A nanobody against a C40 family peptidase

The surface this nanobody covers is a patch of a C40 family peptidase from Micromonosporaceae, made up of one face of a helix, the loop that follows it, and neighbouring strands. Structures and outcomes alike are computed, so every change in binding described here is a prediction and not a measurement.

The target, which may be one domain of the protein: MVSFALAQVGKRYVYATSGPNTYDCSGLVAAAYAKVGIKLPHQSEQIAAKGRRVPSGQWMPGDVIHTSGHVAIYIGGGKMVEAANPSSGVRVAPVRGGTAYRFL

The starting nanobody: DVQLQESGGGLVQAGGSLRLSCAASGSFSSFYVVGWWRQAPGKEREFVARILRGGLKTLADSVKGRFTISIDSAENTLALQMNRLKPEDTAVYYCFAAYDGLYWGQGTQVTVSS

Computed backbone of the complex, before any changes:
């Protein structure tokens, strides 16, 4: 599912979309997890509510990083893939804080 | 910051070939995603090809069988070999790389005449 998230880099951010051409933050996470058979809601707070919280020292690639109103996929090395906003689109970015949740 | 510079664009007749190159200030093998997008006048940008770290290559359906993407690690260049070019391939082609952000080159014009 991390490879799927990386494959979406460069695509545009459009509110309330979950692929394949455009994504919002929770739409990208939901689409990535659908590839491994896990259905997640298309809403960042609801995704976090369904996950198992992961202590910061134990984050692994695939974990979902949640901040208020936003989710992204952790890819290791202090980096994440996110559908950030309409100007940035889907990108790799440094993790900016938050809480990680695991579904795998 | 990563800086990218494309080269190899130009005018070619339909059926012809071009090879685009992209040079980077950082190592292509260390980036998470590298590849090419294109934008024709009046259209949204369109995915062409990418390589993920680990080597997985993907090409857009419209260019499969005609285009090939590769990294030359020794010269630290990303290449797009474009064969059997069609007028529909006319666009500005952008090199992109993702590492700690998303970086784009300035673009190189490819024009395919019939």
């Amino acid at each position: 599912m991390v490879s799927f998230a990386l494959a979406q880099v460069g695509k545009r951010y459009v509110y309330a979309t979950s692929g394949p051409n455009t994504y919002d933050c929770s739409g990208l996470v939901a689409a990535a997890y659908a590839k491994v058979g896990i259905k997640l809601p298309h809403q960042s707070e609801q995704i976090a509510a369904k996950g198992r919280r992961v202590p910061s020292g134990q984050w692994m690639p695939g974990d979902v990083i949640h901040t208020s109103g936003h989710v992204a996929i952790y890819i290791g090395g202090g980096k994440m893939v996110e559908a950030a906003n309409p100007s940035s689109g889907v990108r790799v970015a440094p993790v900016r804080g938050g809480t990680a949740y695991r579904f795998l | 910051d990563v800086q990218l510079q494309e080269s190899g664009g130009g005018l070619v007749q339909a059926g012809g070939s071009l090879r685009l190159s992209c040079a980077a200030s950082g190592s292509f093998s260390s980036f998470y995603v590298v590849g090419w997008w294109r934008q024709a006048p009046g259209k949204e940008r369109e995915f062409v090809a990418r390589i993920l770290r680990g080597g997985l290559k993907t090409l857009a359906d419209s260019v499969k069988g005609r285009f090939t993407i590769s990294i030359d690690s020794a010269e630290n260049t990303l290449a797009l070999q474009m064969n059997r070019l069609k007028p529909e391939d006319t666009a500005v082609y952008y090199c992109f790389a993702a590492y700690d952000g998303l970086y784009w080159g300035q673009g190189t014009q490819v024009t395919v005449s019939s």

Residues are numbered sequentially along each chain, not by an antibody scheme. Each candidate carries substitutions in the nanobody and is compared with the parent, the best design up to that point.

The first candidate has methionine in place of Arg50, a CDR2 residue that rests against the target's Ala7 and hydrogen-bonds to its backbone. The interface is predicted to bind worse, and no reliable pose emerges. Methionine is long and flexible but cannot donate a side-chain hydrogen bond, which suggests that this polar link matters.

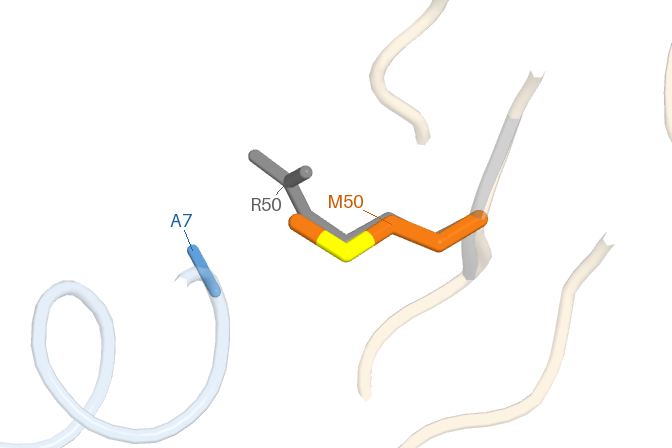
Methionine in place of Arg50 near target Ala7, overlaid on the parent's pose, with the old side chain gray, the new one orange and target residues blue. In every panel, a dashed line is a polar contact in that particular model; some don't hold up in repeat predictions, and the text doesn't count them.

Methionine in place of Phe96 alters a CDR3 residue that grazes the target's Val9. One would expect this variant to bind much more tightly, and it becomes the parent. Methionine touches Val9 just as lightly, so the contacts do not explain the gain.

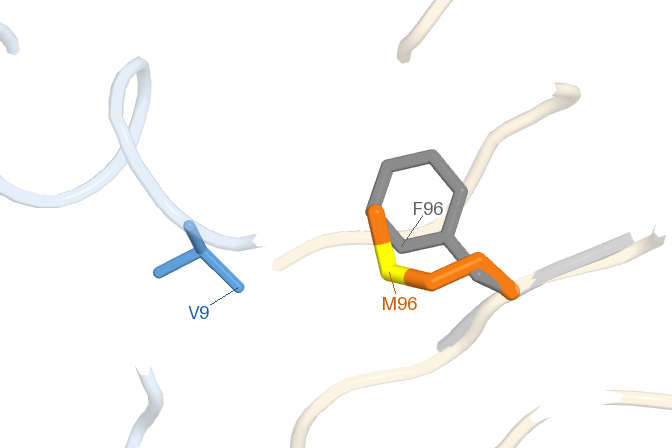
Methionine in place of Phe96, with target Val9.

Isoleucine in place of Tyr99 changes a CDR3 residue that brushes the target's Lys79 and Val92. The predicted outlook for binding is negative. Both light contacts persist, leaving the cause unclear, although a branched side chain may suit the loop less well than a flat ring.

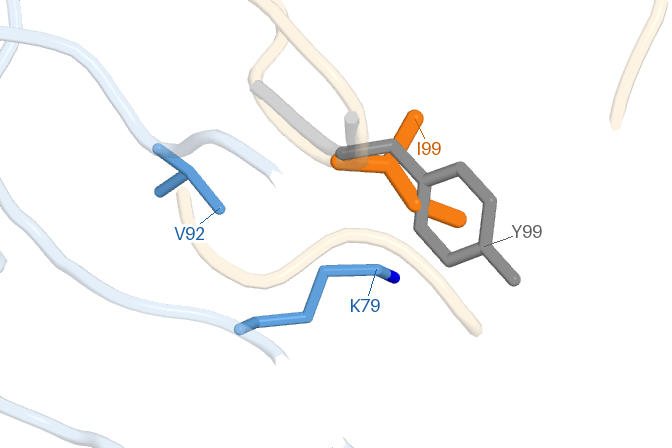
Isoleucine in place of Tyr99, with target Lys79 and Val92.

Another candidate combines arginine in place of Tyr32, glutamine in place of Arg50, aspartate in place of Gly101 and valine in place of Leu102. In the parent, Tyr32 of CDR1 lies against the target's Ile75, Lys79 and Val92, and Arg50 bonds to Ala7. In CDR3, Gly101 makes a backbone-to-backbone hydrogen bond with target Val92, while Leu102 skims Val9, Gly10, Ser88 and Val90 to Val92. The modelled interface binds far worse and has no dependable pose. With both backbone links at risk, no single substitution can be blamed.

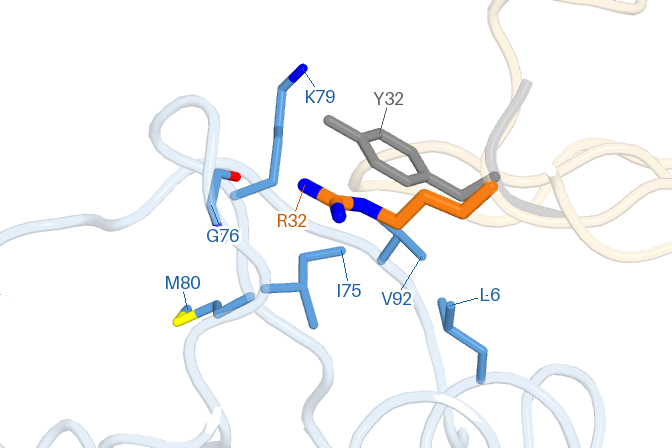
Arginine in place of Tyr32, overlaid on the parent's pose, with target Leu6, Ile75, Lys79 and Val92.

Arginine in place of Tyr99 again replaces the ring that brushes target Lys79 and Val92. One would expect much weaker binding. The same faint contacts remain, but a positive charge now sits near Lys79, and repulsion may explain why arginine costs more than isoleucine.

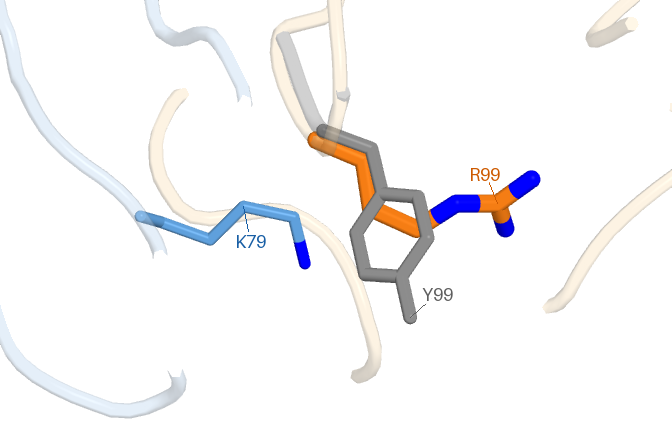
Arginine in place of Tyr99, with target Lys79.

Next come lysine in place of Leu56, asparagine in place of Ala98, serine in place of Gly101 and alanine in place of Leu102. Leu56, in CDR2, has no lasting target contact. Ala98, in CDR3, rests on target Val92, Gly101 bonds to that residue's backbone, and Leu102 skims the surface nearby. The computed outlook is negative. Asn98 adds contact with target Val9 and a hydrogen bond to the Val92 backbone, but Ser101 only grazes Val92, and neither Ala102 nor Lys56 holds a contact. The nanobody's Leu52 also leaves target Ser3. The losses apparently outweigh the new bond.

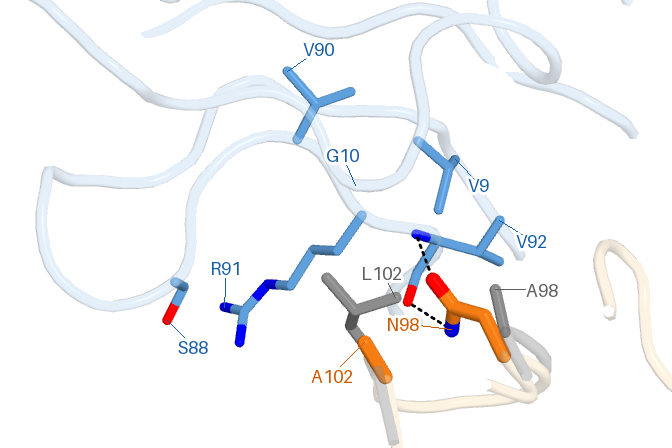
Asparagine in place of Ala98 and alanine in place of Leu102, with target Val9, Gly10, Ser88 and Val90 to Val92.

Arginine in place of Tyr32 now appears alone, removing the ring that covers target Ile75, Lys79 and Val92. The interface is predicted to bind far worse, with no settled pose. Arginine probably both gives up the ring's packing and repels Lys79.

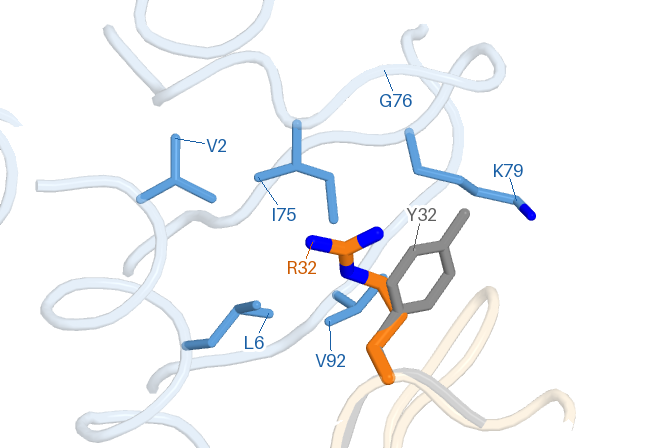
Arginine in place of Tyr32, overlaid on the parent's pose, with target Leu6, Ile75, Lys79 and Val92.

Aspartate in place of Leu52 changes a CDR2 residue that leans on Ser3 and Leu6 of the target helix. One would expect this variant to bind much more weakly. Its placement is uncertain, plausibly because a carboxylate pressed against a leucine sheds water without gaining a polar partner.

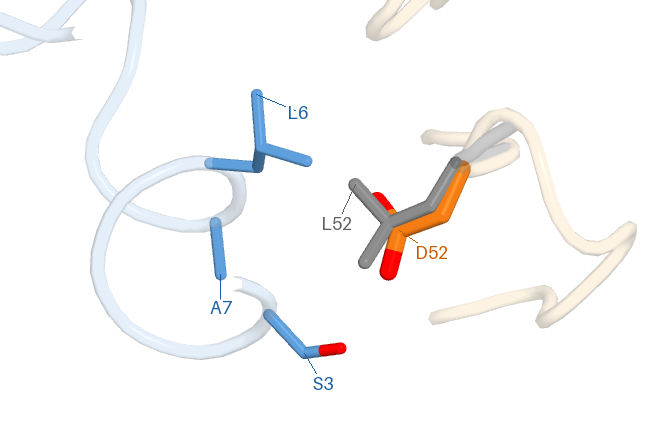
Aspartate in place of Leu52, overlaid on the parent's pose, with target Ser3, Leu6 and Ala7.

The following candidate has lysine in place of Arg50, valine in place of Leu52, histidine in place of Tyr99 and glutamate in place of Asp100. The first two original residues hold the target helix, Tyr99 brushes target Lys79 and Val92, and Asp100 of CDR3 rests on target Pro94. The predicted outlook is strongly negative, and the pose is unreliable. Each exchange is fairly conservative, but similar chemistry does not guarantee the same reach or shape.

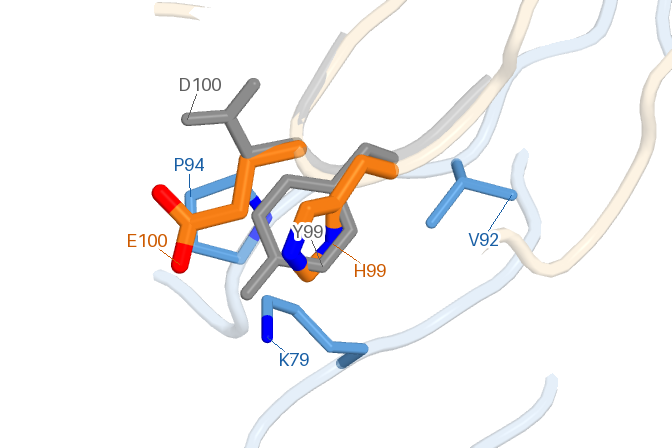
Glutamate in place of Asp100 and histidine in place of Tyr99, with target Lys79, Val92 and Pro94.

Glutamate in place of Asp100, taken alone, lengthens the side chain on target Pro94 by one carbon. The modelled interface binds far worse. Yet Glu100 keeps Pro94 and reaches target Lys79 to form a salt bridge, while Leu102 settles against target Gly10. These contacts do not account for the loss, and they show that an added salt bridge need not improve a design.

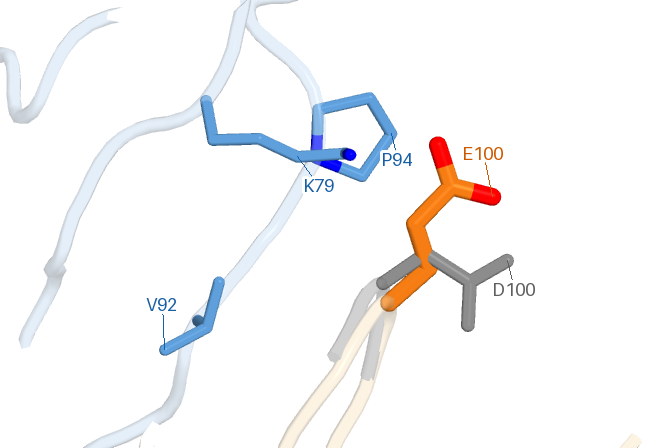
Glutamate in place of Asp100, with target Lys79, Val92 and Pro94.

Methionine in place of Asp100 puts an uncharged side chain at the same contact with target Pro94. One would expect much weaker binding, and no trustworthy pose is found. Since a longer side chain fares badly with or without the charge, aspartate's compact shape may be what suits this loop.

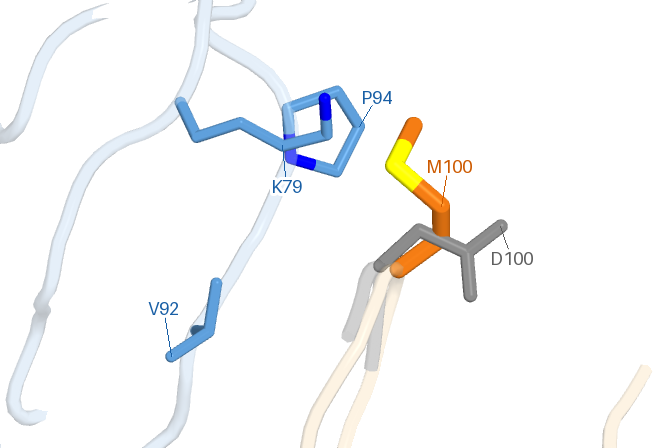
Methionine in place of Asp100, with target Lys79, Val92 and Pro94.

A further candidate carries phenylalanine in place of Tyr32, histidine in place of Arg50, asparagine in place of Tyr99 and isoleucine in place of Leu102. The tyrosines both meet target Lys79 and Val92, Arg50 bonds to Ala7, and Leu102 makes only glancing contacts. The computed outlook is strongly negative, with the pose unresolved. Losing Arg50 could contribute, but the effects cannot be separated.

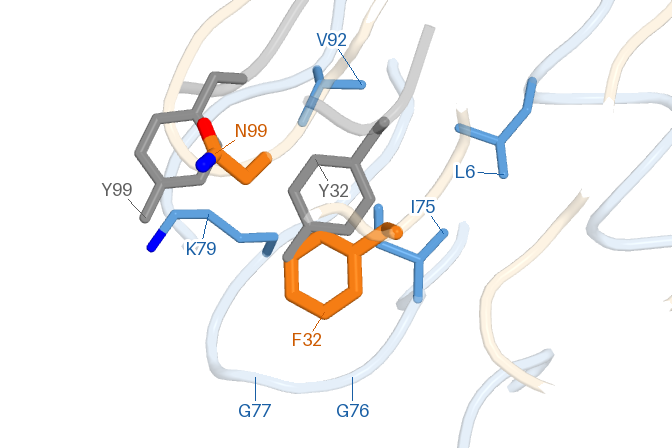
Phenylalanine in place of Tyr32 and asparagine in place of Tyr99, with target Leu6, Ile75, Lys79 and Val92.

Tyrosine in place of Arg50 brings a ring to the position that bonds to the backbone of target Ala7. The interface is predicted to bind far worse and lacks a credible pose. Tyrosine can donate a hydrogen bond, but its rigid ring probably cannot present the donor where arginine does.

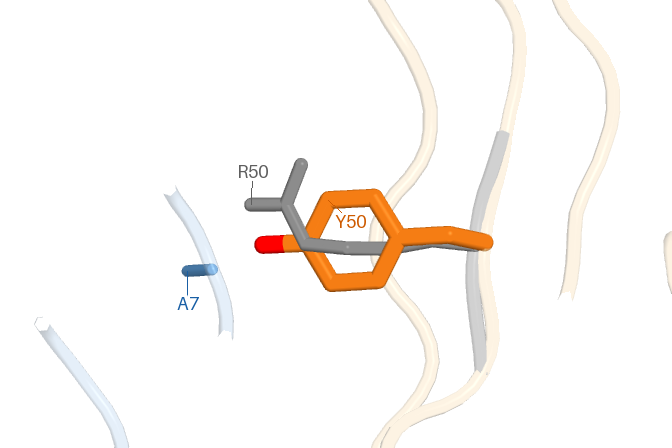
Tyrosine in place of Arg50, overlaid on the parent's pose, with target Ala7.

Proline in place of Tyr32 removes the side chain lying across target Ile75, Lys79 and Val92. One would expect much weaker binding, and the complex cannot be modelled with confidence. Proline offers little packing and no charge to compensate, and it may also distort CDR1.

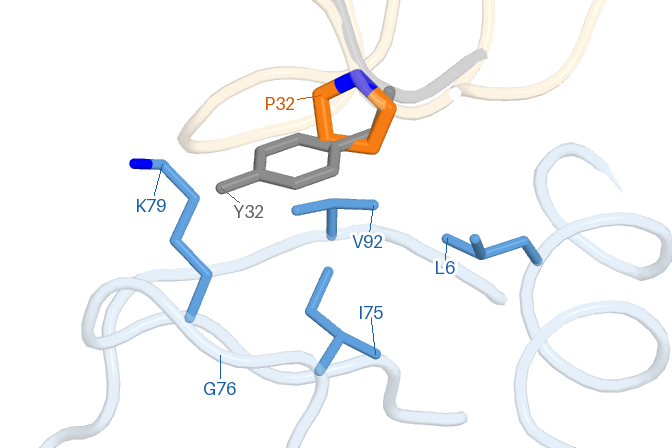
Proline in place of Tyr32, with target Leu6, Ile75, Lys79 and Val92.

Isoleucine in place of Val33 comes with glycine in place of Arg50, isoleucine in place of Leu52 and glutamate in place of Tyr99. Val33, in CDR1, nestles against target Leu6 and Val9, Arg50 and Leu52 hold the helix, and Tyr99 brushes Lys79 and Val92. The predicted outlook is strongly negative, with no firm pose. Three helix contacts change at once, which may disturb that whole side of the interface.

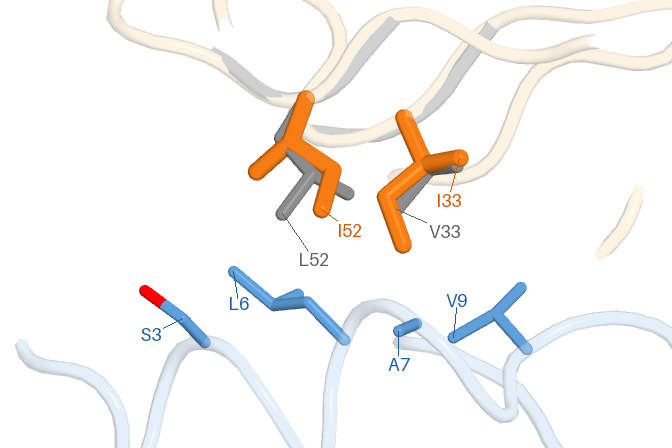
Isoleucine in place of both Leu52 and Val33, overlaid on the parent's pose, with target Ser3, Leu6, Ala7 and Val9.

Another combination is glutamate in place of Tyr32, isoleucine in place of Val33, proline in place of Tyr99 and phenylalanine in place of Leu102. The original CDR1 pair spans the target from Leu6 and Val9 to Ile75, Lys79 and Val92, while the CDR3 pair touches it lightly. The modelled interface binds far worse, and its geometry is uncertain. Proline may bend CDR3 and the enlarged side chains may crowd it, though neither effect is isolated.

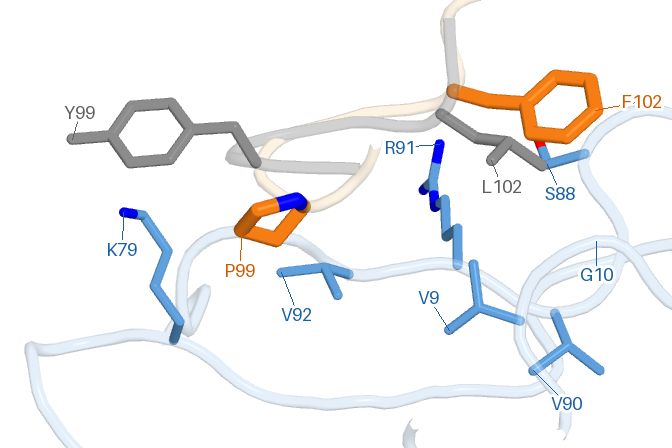
Phenylalanine in place of Leu102 and proline in place of Tyr99, with target Val9, Gly10, Lys79 and Val90 to Val92.

Aspartate in place of Tyr32 puts a short acid where the ring meets target Ile75, Lys79 and Val92. One would expect this variant to bind about as tightly as the parent, which is retained. Asp32 forms a salt bridge with Lys79, and Tyr99 gains a backbone hydrogen bond to the same lysine. These polar links appear to repay the lost packing, as arginine and proline could not.

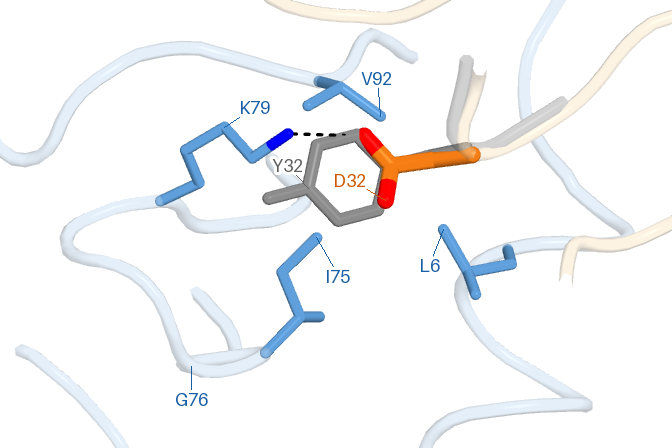
Aspartate in place of Tyr32, with target Leu6, Ile75, Lys79 and Val92.

Serine in place of Ala98 adds a hydroxyl to the small residue resting on target Val92. The predicted outlook is strongly positive, and this candidate becomes the parent. Ser98 keeps the contact and hydrogen-bonds to the Val92 backbone. Tyr99 now lies against target Lys79 and bonds to it, and Leu102 closes on target Gly10. A second backbone link beside that of Gly101 probably seats CDR3 more firmly. Asparagine made such a bond too, but in a candidate that lost the one from Gly101.

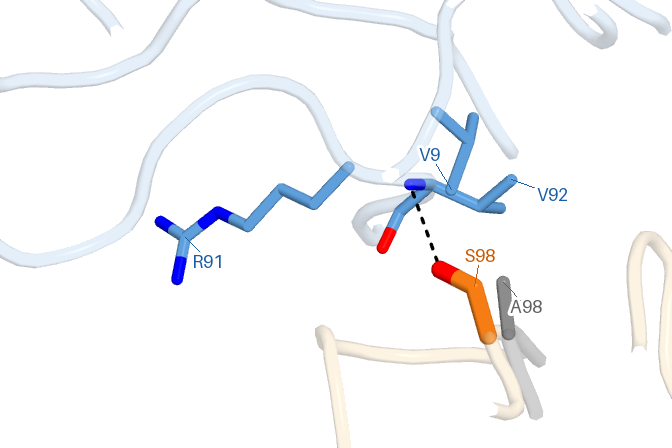
Serine in place of Ala98, with target Val9, Arg91 and Val92.

The next candidate has tryptophan in place of Tyr32, isoleucine in place of Arg53, phenylalanine in place of Met96 and asparagine in place of Leu102. Tyr32 covers target Ile75, Lys79 and Val92, and Arg53 of CDR2 has no steady contact. Met96 and Leu102 now rest on target Val9 and Gly10, respectively. The interface is predicted to bind better, making this the parent. Trp32 extends the ring's coverage to target Leu6 and Gly76, the restored Phe96 meets Val9 and Gly10, and Ile53 stays clear. Asn102 lies against target Arg91 and hydrogen-bonds to the backbones of Ser88 and Val90. Broader packing and added backbone bonds are plausible causes, but no one substitution can take the credit.

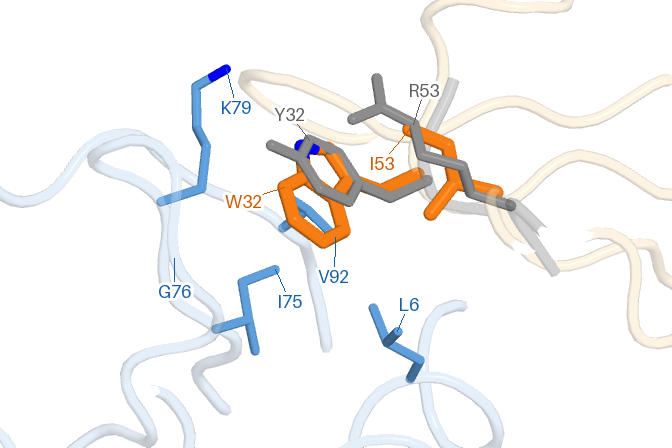
Tryptophan in place of Tyr32 and isoleucine in place of Arg53, with target Leu6, Ile75, Gly76, Lys79 and Val92.

This candidate is the best overall: DVQLQESGGGLVQAGGSLRLSCAASGSFSSFWVVGWWRQAPGKEREFVARILIGGLKTLADSVKGRFTISIDSAENTLALQMNRLKPEDTAVYYCFASYDGNYWGQGTQVTVSS

It differs from the start at Trp32, Ile53, Ser98 and Asn102. Its interface is modelled with confidence, and it is predicted to bind far better than the starting nanobody.

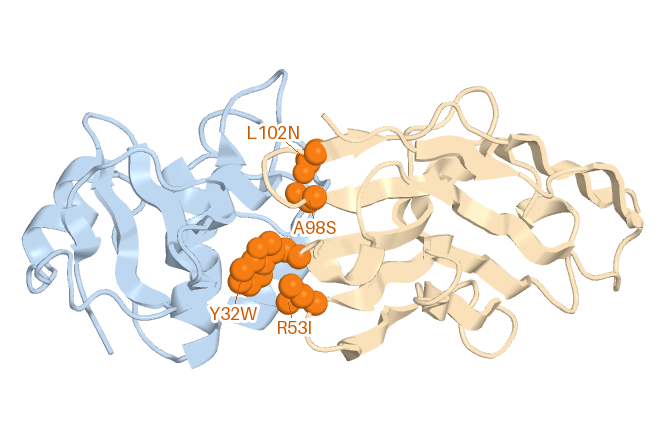
The final complex, with the target pale blue, the nanobody pale orange and side chains that differ from the start as orange spheres.

The predictions favor a binder that pairs nonpolar packing with hydrogen bonds to the target's backbone. At the helix, they favor the nanobody's Arg50 bonding to target Ala7, with Leu52 and Val33 around target Leu6. Position 32 suits a large aromatic ring over target Ile75, Lys79 and Val92, although aspartate can match tyrosine, apparently by pairing with the lysine. In CDR3, they favor a small donor, serine, at 98, along with Tyr99 and the compact Asp100. Gly101 supplies a backbone bond to target Val92, and Asn102 adds others, though its benefit is seen only in combination. Position 96 takes methionine or phenylalanine beside target Val9, depending on context. In the final model, framework Trp37 also covers target Gly10 and Lys11, and Glu44 forms a salt bridge with target Arg12.

The predictions argue against replacing Arg50, placing an acid at 52, lengthening the side chain at 100, putting proline at 32 or isoleucine at 99, and bringing arginine near the target's Lys79 from position 32 or 99.